The target is acyl carrier protein from Streptococcus.

Target sequence: MTRQAIFEKVVAIAAEYLEEGVVLTEESSVQDGFADSVQLMEFIISLEDAFGIEISDDAVDQFSNLGSVVDYIEANIS

Starting antibody Fv, with heavy (H:) and light (L:) chains each numbered sequentially: VH: QVQLVQSGSELKKPGASVKVSCKASEYTFTYSRMNWVKQAPGQGFEWMGWISTNTGKPTYAQGFTGRFVFSLDTSVSTAYLQISSLKAEDTATYYCANSKLFLPVYWGQGTTVTVSS VL: DVVMTQTPPSLPVNPGEPASISCRSSQSLELFPSRTFLHWYLQKPGQSPQLLIYKLSKRASGVPDRFSGSGSGTDFTLKISWVEAEDVGVYFCSQSLGIPTTFGGGTKLEIK

The predicted pose of the binder on its target:
């Protein structure tokens, strides 16, 4: 799966939590997309299901922008 | 390490305004939220809300949606809290606190605003 | 809003003795699997708060291992296995599960 394809799938999942009209890039802040910790964890679980991976609590703590999320997924897809 | 340096303490009369600044000393000002937290004398903490350091969009806690305005100047890595129409009940120490995700990690030294006649 | 209830309000201890501070939340702070959004801060005299323990039991950078956090659901405990003079101050629990972020009323730790 290409990095671009990973990014597009991440964006599709993230868009469910965002205000309409928000344009997402790899520089988009992870924490700005979510109202609280519950919503963030729902996003993380959706990513795990969509890519068939596990995302550790320590990995979540290191996410800053969507690029860092895509980097993690790319490194963890077999 | 993020360091947050706040503007000096202020003595104000009721009805006046105050603008507290909170300057980040490191250039990693983005990808965070700057919280404002009130501590009235001898009391615990009351979260006032935050502002996104990426978008500048504020979120206010209930009770802080009127006279309180959060803003940013990203060119100098500074967040601001403005309080208008000051009341005696606004007497408190105000902290800025930088969040990682939803967790305030780094706190400014506090700015004491005293409102008296 | 999640209400955080902290006991005791004041805790005098001798140096070298253990200390224990309780915090209760009005709703569970756990999310599956095993994420707990409960944190502890220390406000030393004349200082701003510093993060001590986050996500239940994780020590912040530079925090001695004599500090430990535990608990589950709605009941949480901060333990100091032996108290030193530098530990004086007010301890606050806090939750980051929901908005608004809320804090316990504080526990003032004093040296007898």
């Amino acid at each position: 799966m290409t990095r671009q394809a990973i990014f597009e799938k991440v964006v599709a999942i993230a868009a469910e939590y965002l205000e309409e009209g928000v344009v997402l890039t790899e520089e988009s802040s992870v924490q700005d997309g979510f109202a609280d910790s519950v919503q963030l964890m729902e996003f993380i679980i959706s990513l795990e299901d969509a890519f068939g991976i596990e995302i550790s609590d320590d990995a979540v703590d290191q996410f800053s922008n969507l690029g860092s999320v895509v980097d993690y997924i790319e490194a963890n897809i077999s | 390490q993020v360091q947050l340096v706040q503007s000096g303490s202020e003595l104000k009369k009721p009805g006046a305004s105050v603008k507290v600044s909170c300057k980040a000393s490191e250039y990693t000002f983005t990808y965070s939220r700057m919280n404002w937290v009130k501590q009235a004398p001898g009391q615990g903490f009351e979260w006032m809300g935050w502002i996104s350091t990426n978008t500048g969009k504020p979120t206010y806690a209930q009770g802080f949606t009127g006279r309180f305005v959060f803003s940013l100047d990203t060119s100098v890595s500074t967040a601001y809290l403005q309080i208008s129409s000051l009341k005696a009940e606004d007497t408190a120490t105000y902290y800025c606190a930088n969040s990682k995700l939803f967790l305030p990690v780094y706190w400014g030294q506090g700015t004491t605003v005293t409102v008296s006649s | 809003d999640v209400v955080m209830t902290q006991t005791p309000p004041s805790l005098p201890v001798n140096p070298g003795e253990p200390a224990s501070i309780s915090c209760r939340s009005s709703q569970s702070l756990e999310l599956f699997p095993s994420r707990t959004f409960l944190h502890w801060y220390l406000q030393k005299p004349g200082q701003s708060p510093q993060l001590l323990i986050y996500k239940l039991s994780k020590r912040a950078s530079g925090v001695p291992d004599r500090f430990s956090g535990s608990g589950s659901g709605t009941d949480f405990t901060l333990k100091i296995s032996w108290v030193e003079a530098e530990d004086v101050g007010v301890y606050f629990c806090s939750q980051s599960l929901g908005i608004p972020t809320t804090f316990g009323g504080g526990t003032k730790l004093e040296i007898k």

Every structure and binding outcome here is predicted by computation, and none has been measured.

Trial 1. Does binding survive L:K58->H and L:S96->L intact? Prediction: no, it weakens greatly. In the starting design, L:K58 in CDR-L2 forms salt bridges with target D57 and D58 (unprefixed residues are always the target's), and L:S96 in CDR-L3 makes a backbone hydrogen bond to S37. The variant cannot be placed reliably. Losing the positive charge or crowding L:96 could each be responsible.

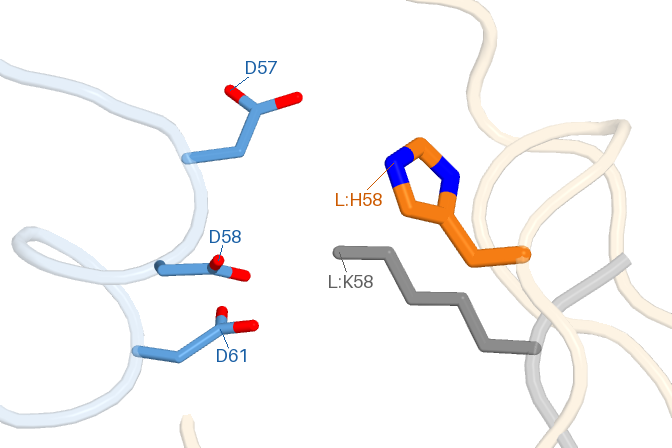
L:K58->H beside D57, D58 and D61, with the old side chain gray, the new one orange and target residues blue. These views use one predicted model apiece and draw its polar contacts as dashes; the text follows the consensus of the predictions, so the two can differ.

Trial 2. Tighter or looser binding after H:Y31->N and H:R33->F? Prediction: neither, really. In CDR-H1, asparagine gives up the tyrosine's hydrogen bonds to E27, Q31 and N65 but still rests against S29. Phenylalanine stays against Q31 without arginine's bonds to the Q31 and F34 backbone. New contacts, including H:N54 bonding to D32, may compensate. The starting design remains the incumbent.

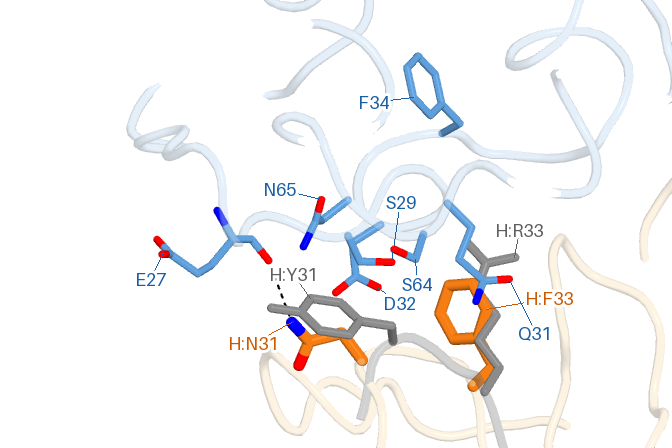
H:Y31->N and H:R33->F near E27, S29, Q31, F34 and N65.

Trial 3. Would you expect L:S96->D to destabilise the binder–target complex? Prediction: no, the complex is likely stabilised. Aspartate keeps serine's backbone hydrogen bond to S37, while H:Y31 loses its bond to N65, so the contacts do not explain the gain. This variant becomes the incumbent.

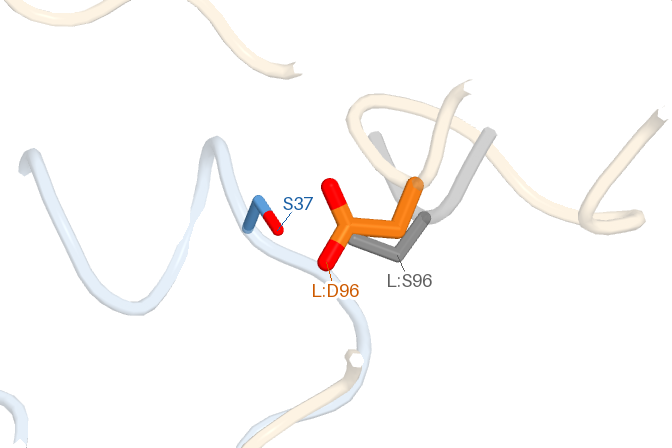
L:S96->D next to S37.

Trial 4. Could H:L101->V cost the binder some of its grip on the target? Prediction: yes, the grip loosens sharply. This CDR-H3 leucine lies against Q31, L40 and V60 and bonds to Q31 through its backbone. Valine keeps only the packing with Q31, and is probably too short to reach the hydrophobic L40 and V60. Leucine stays.

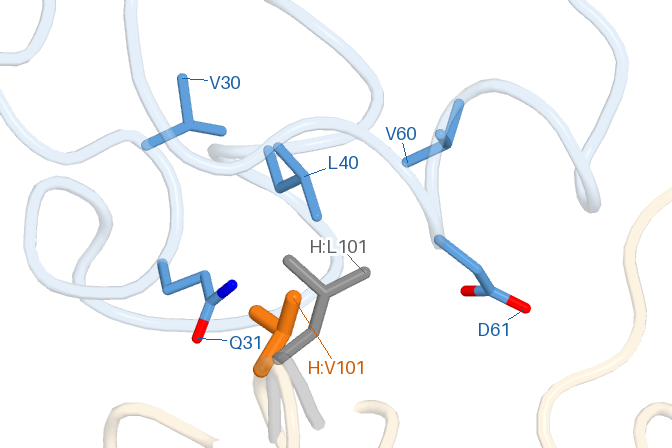
H:L101->V among Q31, L40 and V60.

Trial 5. Do H:F102->T and L:F32->R reduce binding to the target? Prediction: yes, they reduce it. The CDR-H3 phenylalanine covers F34, A35, D36, S37 and L40, whereas threonine only meets D36 and hydrogen-bonds to S37. In CDR-L1, arginine turns a glancing touch on I45 into packing and adds a salt bridge to E48. Lost aromatic coverage plausibly outweighs these gains, and the pair is dropped.

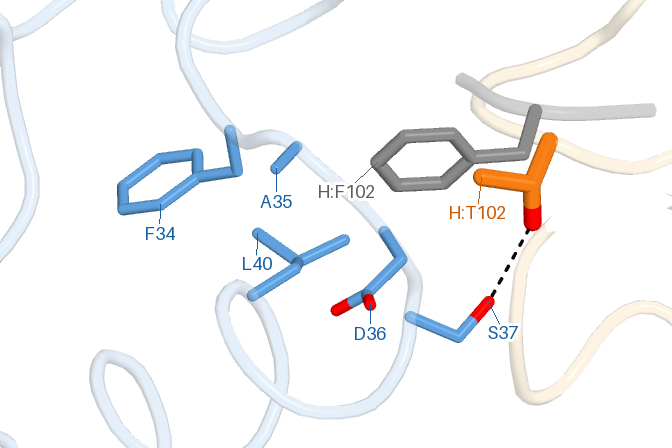
H:F102->T against F34, A35, D36, S37 and L40.

Trial 6. Do H:L101->W and L:G98->R compromise recognition of the target? Prediction: no, recognition improves. Tryptophan retains leucine's packing with Q31, L40 and V60, extends to V30 and F34, and hydrogen-bonds to the V60 backbone. The CDR-L3 arginine just grazes D36 and V38, where glycine had no lasting contact. Fuller coverage of the hydrophobic patch is the likelier cause, though neither mutation is tested alone. Both join the incumbent.

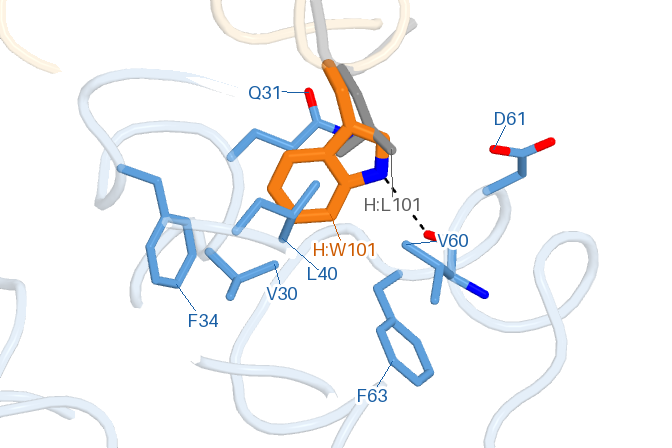
H:L101->W among V30, Q31, F34, L40 and V60.

Trial 7. Does binding survive L:L31->M and L:F37->M intact? Prediction: no, it weakens. In CDR-L1, L:M31 keeps leucine's contacts with V38 and M41 and adds S37. L:M37, however, only brushes S37, where the ring lay against S37 and M41. A flexible chain may support this helix less well than a flat ring, though polar contacts elsewhere also disappear. Neither mutation is kept.

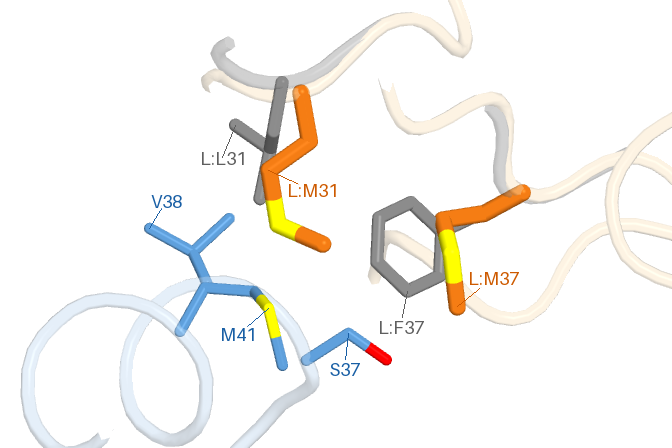
L:L31->M and L:F37->M facing S37, V38 and M41.

Trial 8. Tighter or looser binding after H:Y31->F and L:L97->F? Prediction: looser. H:Y31 by now only skims Q31, and phenylalanine makes no persistent contact. In CDR-L3, L:F97 still meets V38 but loses leucine's backbone-to-backbone hydrogen bond with S37, perhaps because the ring displaces the loop. The incumbent stands.

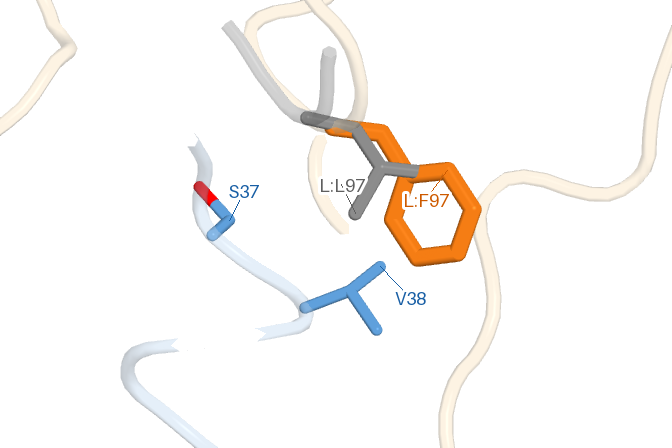
L:L97->F beside S37 and V38.

Trial 9. Would you expect L:D96->L and L:L97->N to destabilise the complex? Prediction: yes, it is likely destabilised, and severely. L:L96 keeps the backbone bond to S37 but replaces the aspartate favored earlier. L:N97 loses leucine's bond with S37 and its snug contact with V38, a nonpolar surface that an amide probably suits poorly. Either could contribute, and both are discarded.

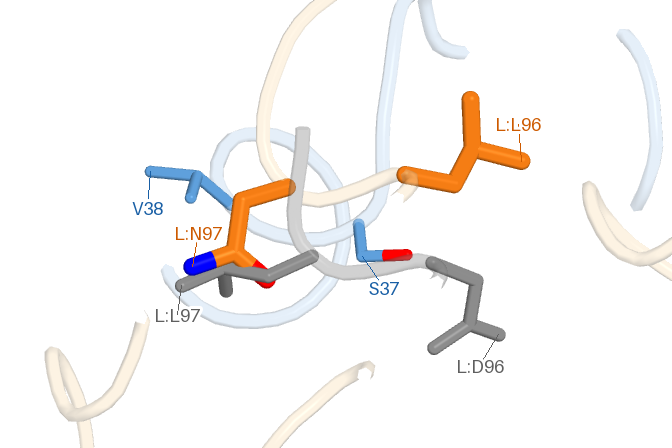
L:D96->L and L:L97->N beside S37 and V38.

Trial 10. Could L:F37->W and L:D96->W cost the binder some of its grip? Prediction: yes, the grip loosens drastically. Both original residues meet S37, the phenylalanine by packing and the aspartate through its backbone. No dependable arrangement emerges for the variant, so crowding by the tryptophans is only a guess. The incumbent is unchanged.

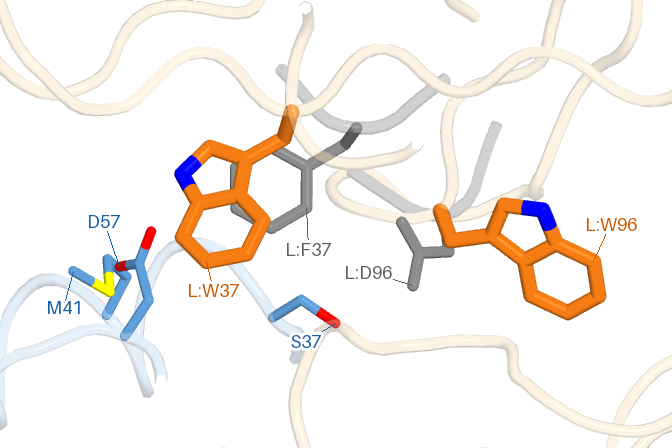
L:F37->W and L:D96->W near S37, M41 and D57.

Trial 11. Does H:Y31->G reduce binding to the target? Prediction: no, binding holds. Tyrosine's faint contact with Q31 gives way to equally faint ones with S29 and Q31, and some neighbouring hydrogen bonds are lost. The ring appears dispensable here, but removing it brings no clear gain, so it stays.

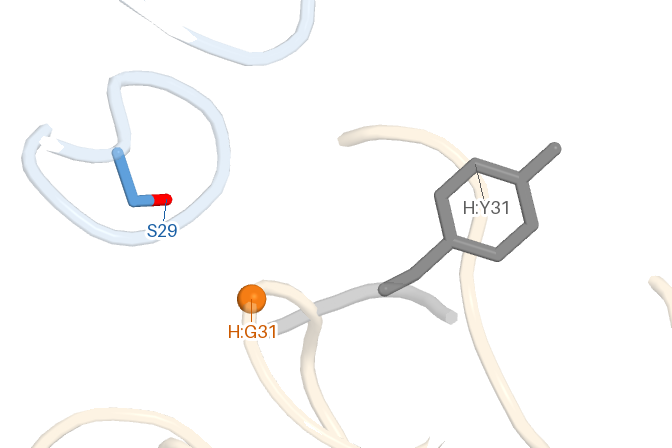
H:Y31->G near S29, with the old binder laid onto the new pose.

Trial 12. Does L:F37->Y compromise recognition of the target? Prediction: no, recognition is essentially unaffected. Tyrosine still lies against S37, though no longer against M41, and its hydroxyl finds no partner on the target. A ring of similar size seems sufficient. The incumbent keeps phenylalanine.

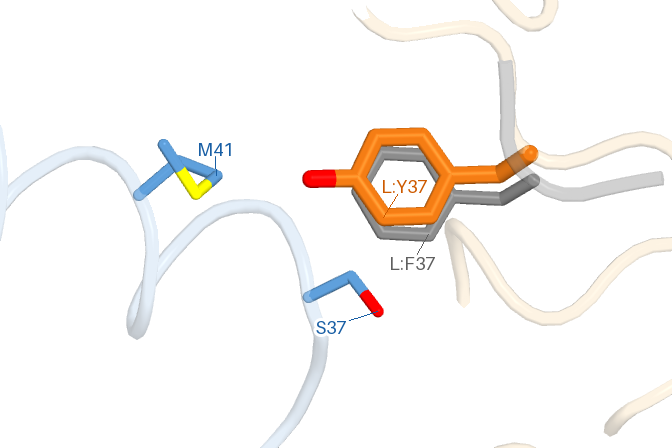
L:F37->Y facing S37 and M41.

Trial 13. Does binding survive H:W101->L and L:K55->Y intact? Prediction: no, it weakens. Leucine holds Q31 and L40 but surrenders V30, F34 and V60. In CDR-L2, tyrosine replaces lysine's salt bridge to D61 with a marginal touch, although L:R35 now pairs with D61. The result fits a preference for tryptophan without isolating it, and neither mutation is adopted.

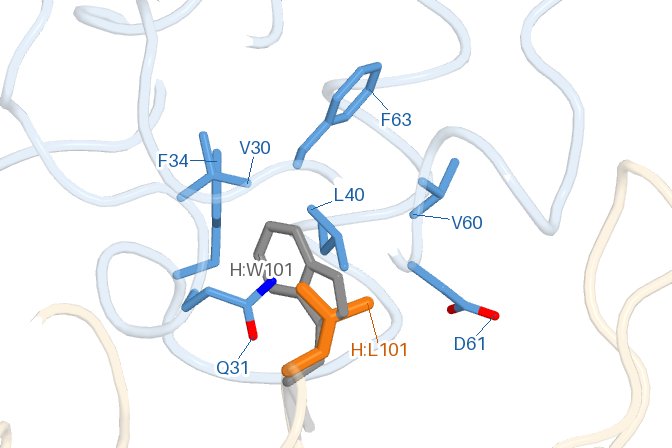
H:W101->L among V30, Q31, F34, L40 and V60.

Trial 14. Tighter or looser binding after H:S99->R and L:D96->F? Prediction: much looser. The CDR-H3 serine only brushes Q31, while the aspartate's backbone bonds to S37. The variant's position is too uncertain to read contacts from. A bulky hydrophobe at L:96 again accompanies a steep decline, but arginine may share the blame. Both are set aside.

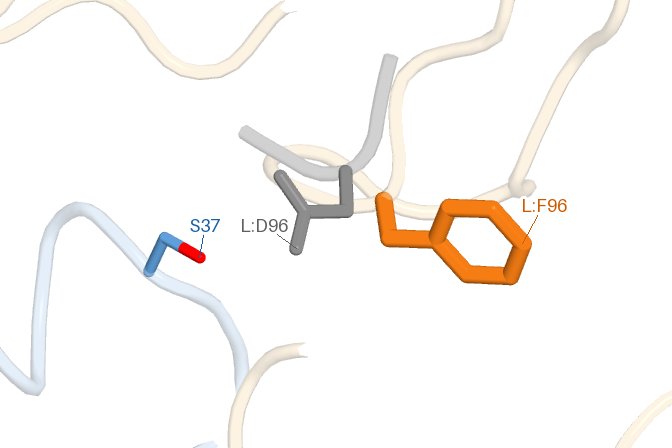
L:D96->F near S37, with the variant laid onto the earlier design's pose.

Trial 15. Would you expect H:W101->I and L:R98->W to destabilise the complex? Prediction: yes, it is likely destabilised by a wide margin. The original tryptophan spans the patch from V30 to V60, while the arginine only grazes D36 and V38. The variant has no trustworthy pose. Isoleucine, branched near the backbone like valine, may lack reach, though L:W98 could also interfere. The incumbent remains.

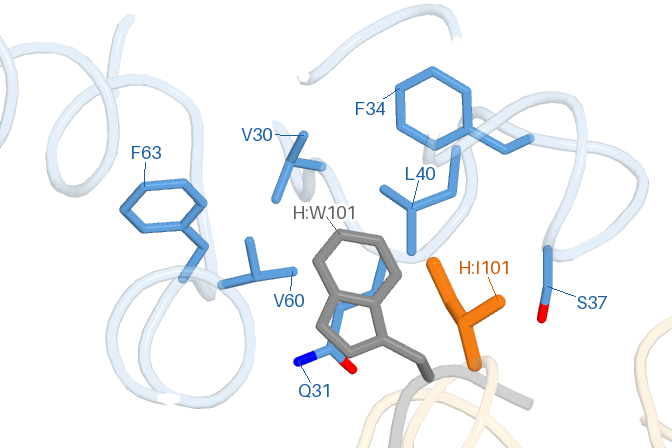
H:W101->I near V30, F34, L40 and V60, with the variant laid onto the earlier design's pose.

Trial 16. Could H:S32->P and L:P33->K cost the binder some of its grip? Prediction: no, the grip tightens. In CDR-H1, proline trades serine's hydrogen bonds to Q31 and D32 for packing against both, and may stiffen the loop. In CDR-L1, lysine forms a salt bridge with E48, where proline had no regular contact. H:W101 also gains a backbone bond to Q31. The credit cannot be divided, and both mutations enter the incumbent.

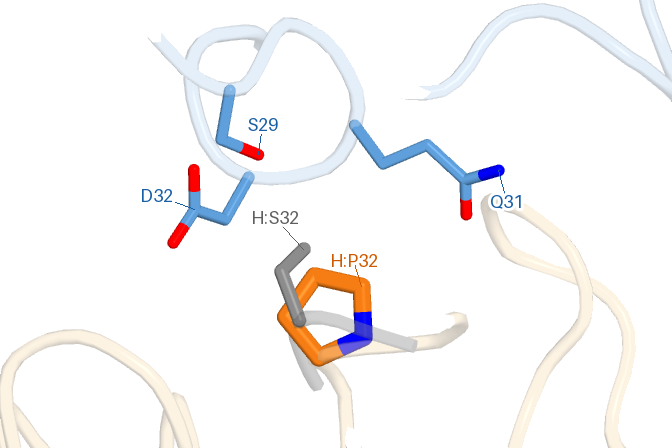
H:S32->P beside S29, Q31 and D32.

Trial 17. Do H:N54->D and L:R98->K reduce binding to the target? Prediction: yes, they reduce it. The CDR-H2 asparagine hydrogen-bonds to D32, whereas aspartate loses that bond and scarcely reaches Q31. H:P32 also loses contact with D32. Lysine, like arginine, only skims V38, and brushes D36 too. Repulsion between the aspartates is a plausible cause, and the pair is rejected.

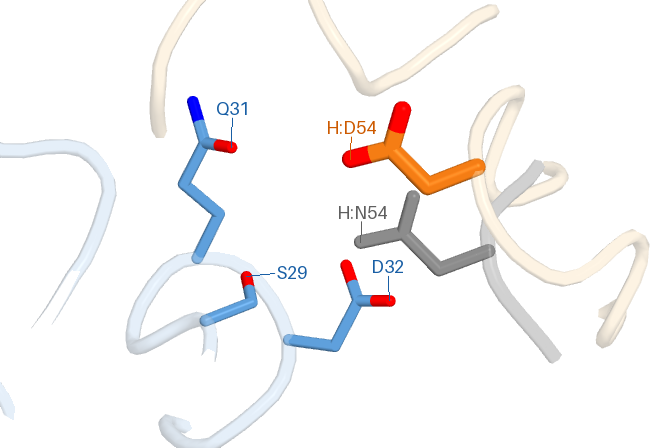
H:N54->D near S29, Q31 and D32.

The best design is that of trial 16, predicted to bind far better than the start in a confidently modelled complex. It carries H:S32->P, H:L101->W, L:P33->K, L:S96->D and L:G98->R.

Final sequence: VH: QVQLVQSGSELKKPGASVKVSCKASEYTFTYPRMNWVKQAPGQGFEWMGWISTNTGKPTYAQGFTGRFVFSLDTSVSTAYLQISSLKAEDTATYYCANSKWFLPVYWGQGTTVTVSS VL: DVVMTQTPPSLPVNPGEPASISCRSSQSLELFKSRTFLHWYLQKPGQSPQLLIYKLSKRASGVPDRFSGSGSGTDFTLKISWVEAEDVGVYFCSQDLRIPTTFGGGTKLEIK

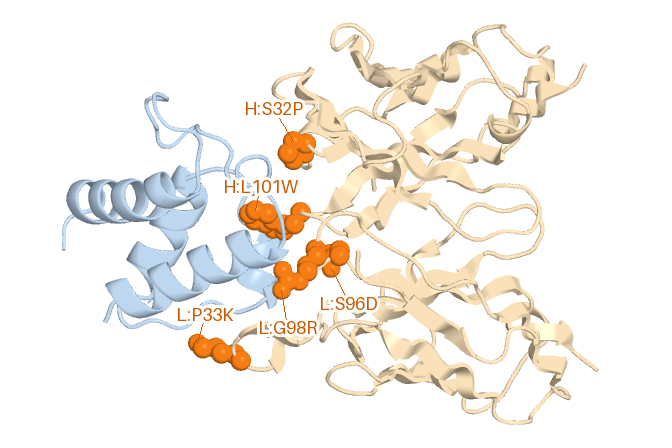
The final complex, with the target pale blue, the binder pale orange and side chains that differ from the start as orange spheres.

For this target, the predictions favor a large aromatic at H:101, covering V30, F34, L40 and V60, beside phenylalanine at H:102 along F34 to S37. Against the helix bearing S37, V38 and M41, they favor phenylalanine or tyrosine at L:37, leucine at L:31 and L:97, and aspartate at L:96, with CDR-L3 backbone bonds to S37 preserved.

Around this core, the best model sets positive side chains against acidic ones: L:K33 with E48, and L:R35 and L:K58 with D57. The Q31–D32 loop takes packing from H:P32 and hydrogen bonds from H:R33, H:S52 and H:N54, while H:31 appears tolerant.

The predictions argue against short, beta-branched side chains at H:101 or H:102, bulky hydrophobes at L:96, and a negative charge facing D32. Of these warnings, only valine at H:101 is tested alone; the rest are inferred from paired mutations.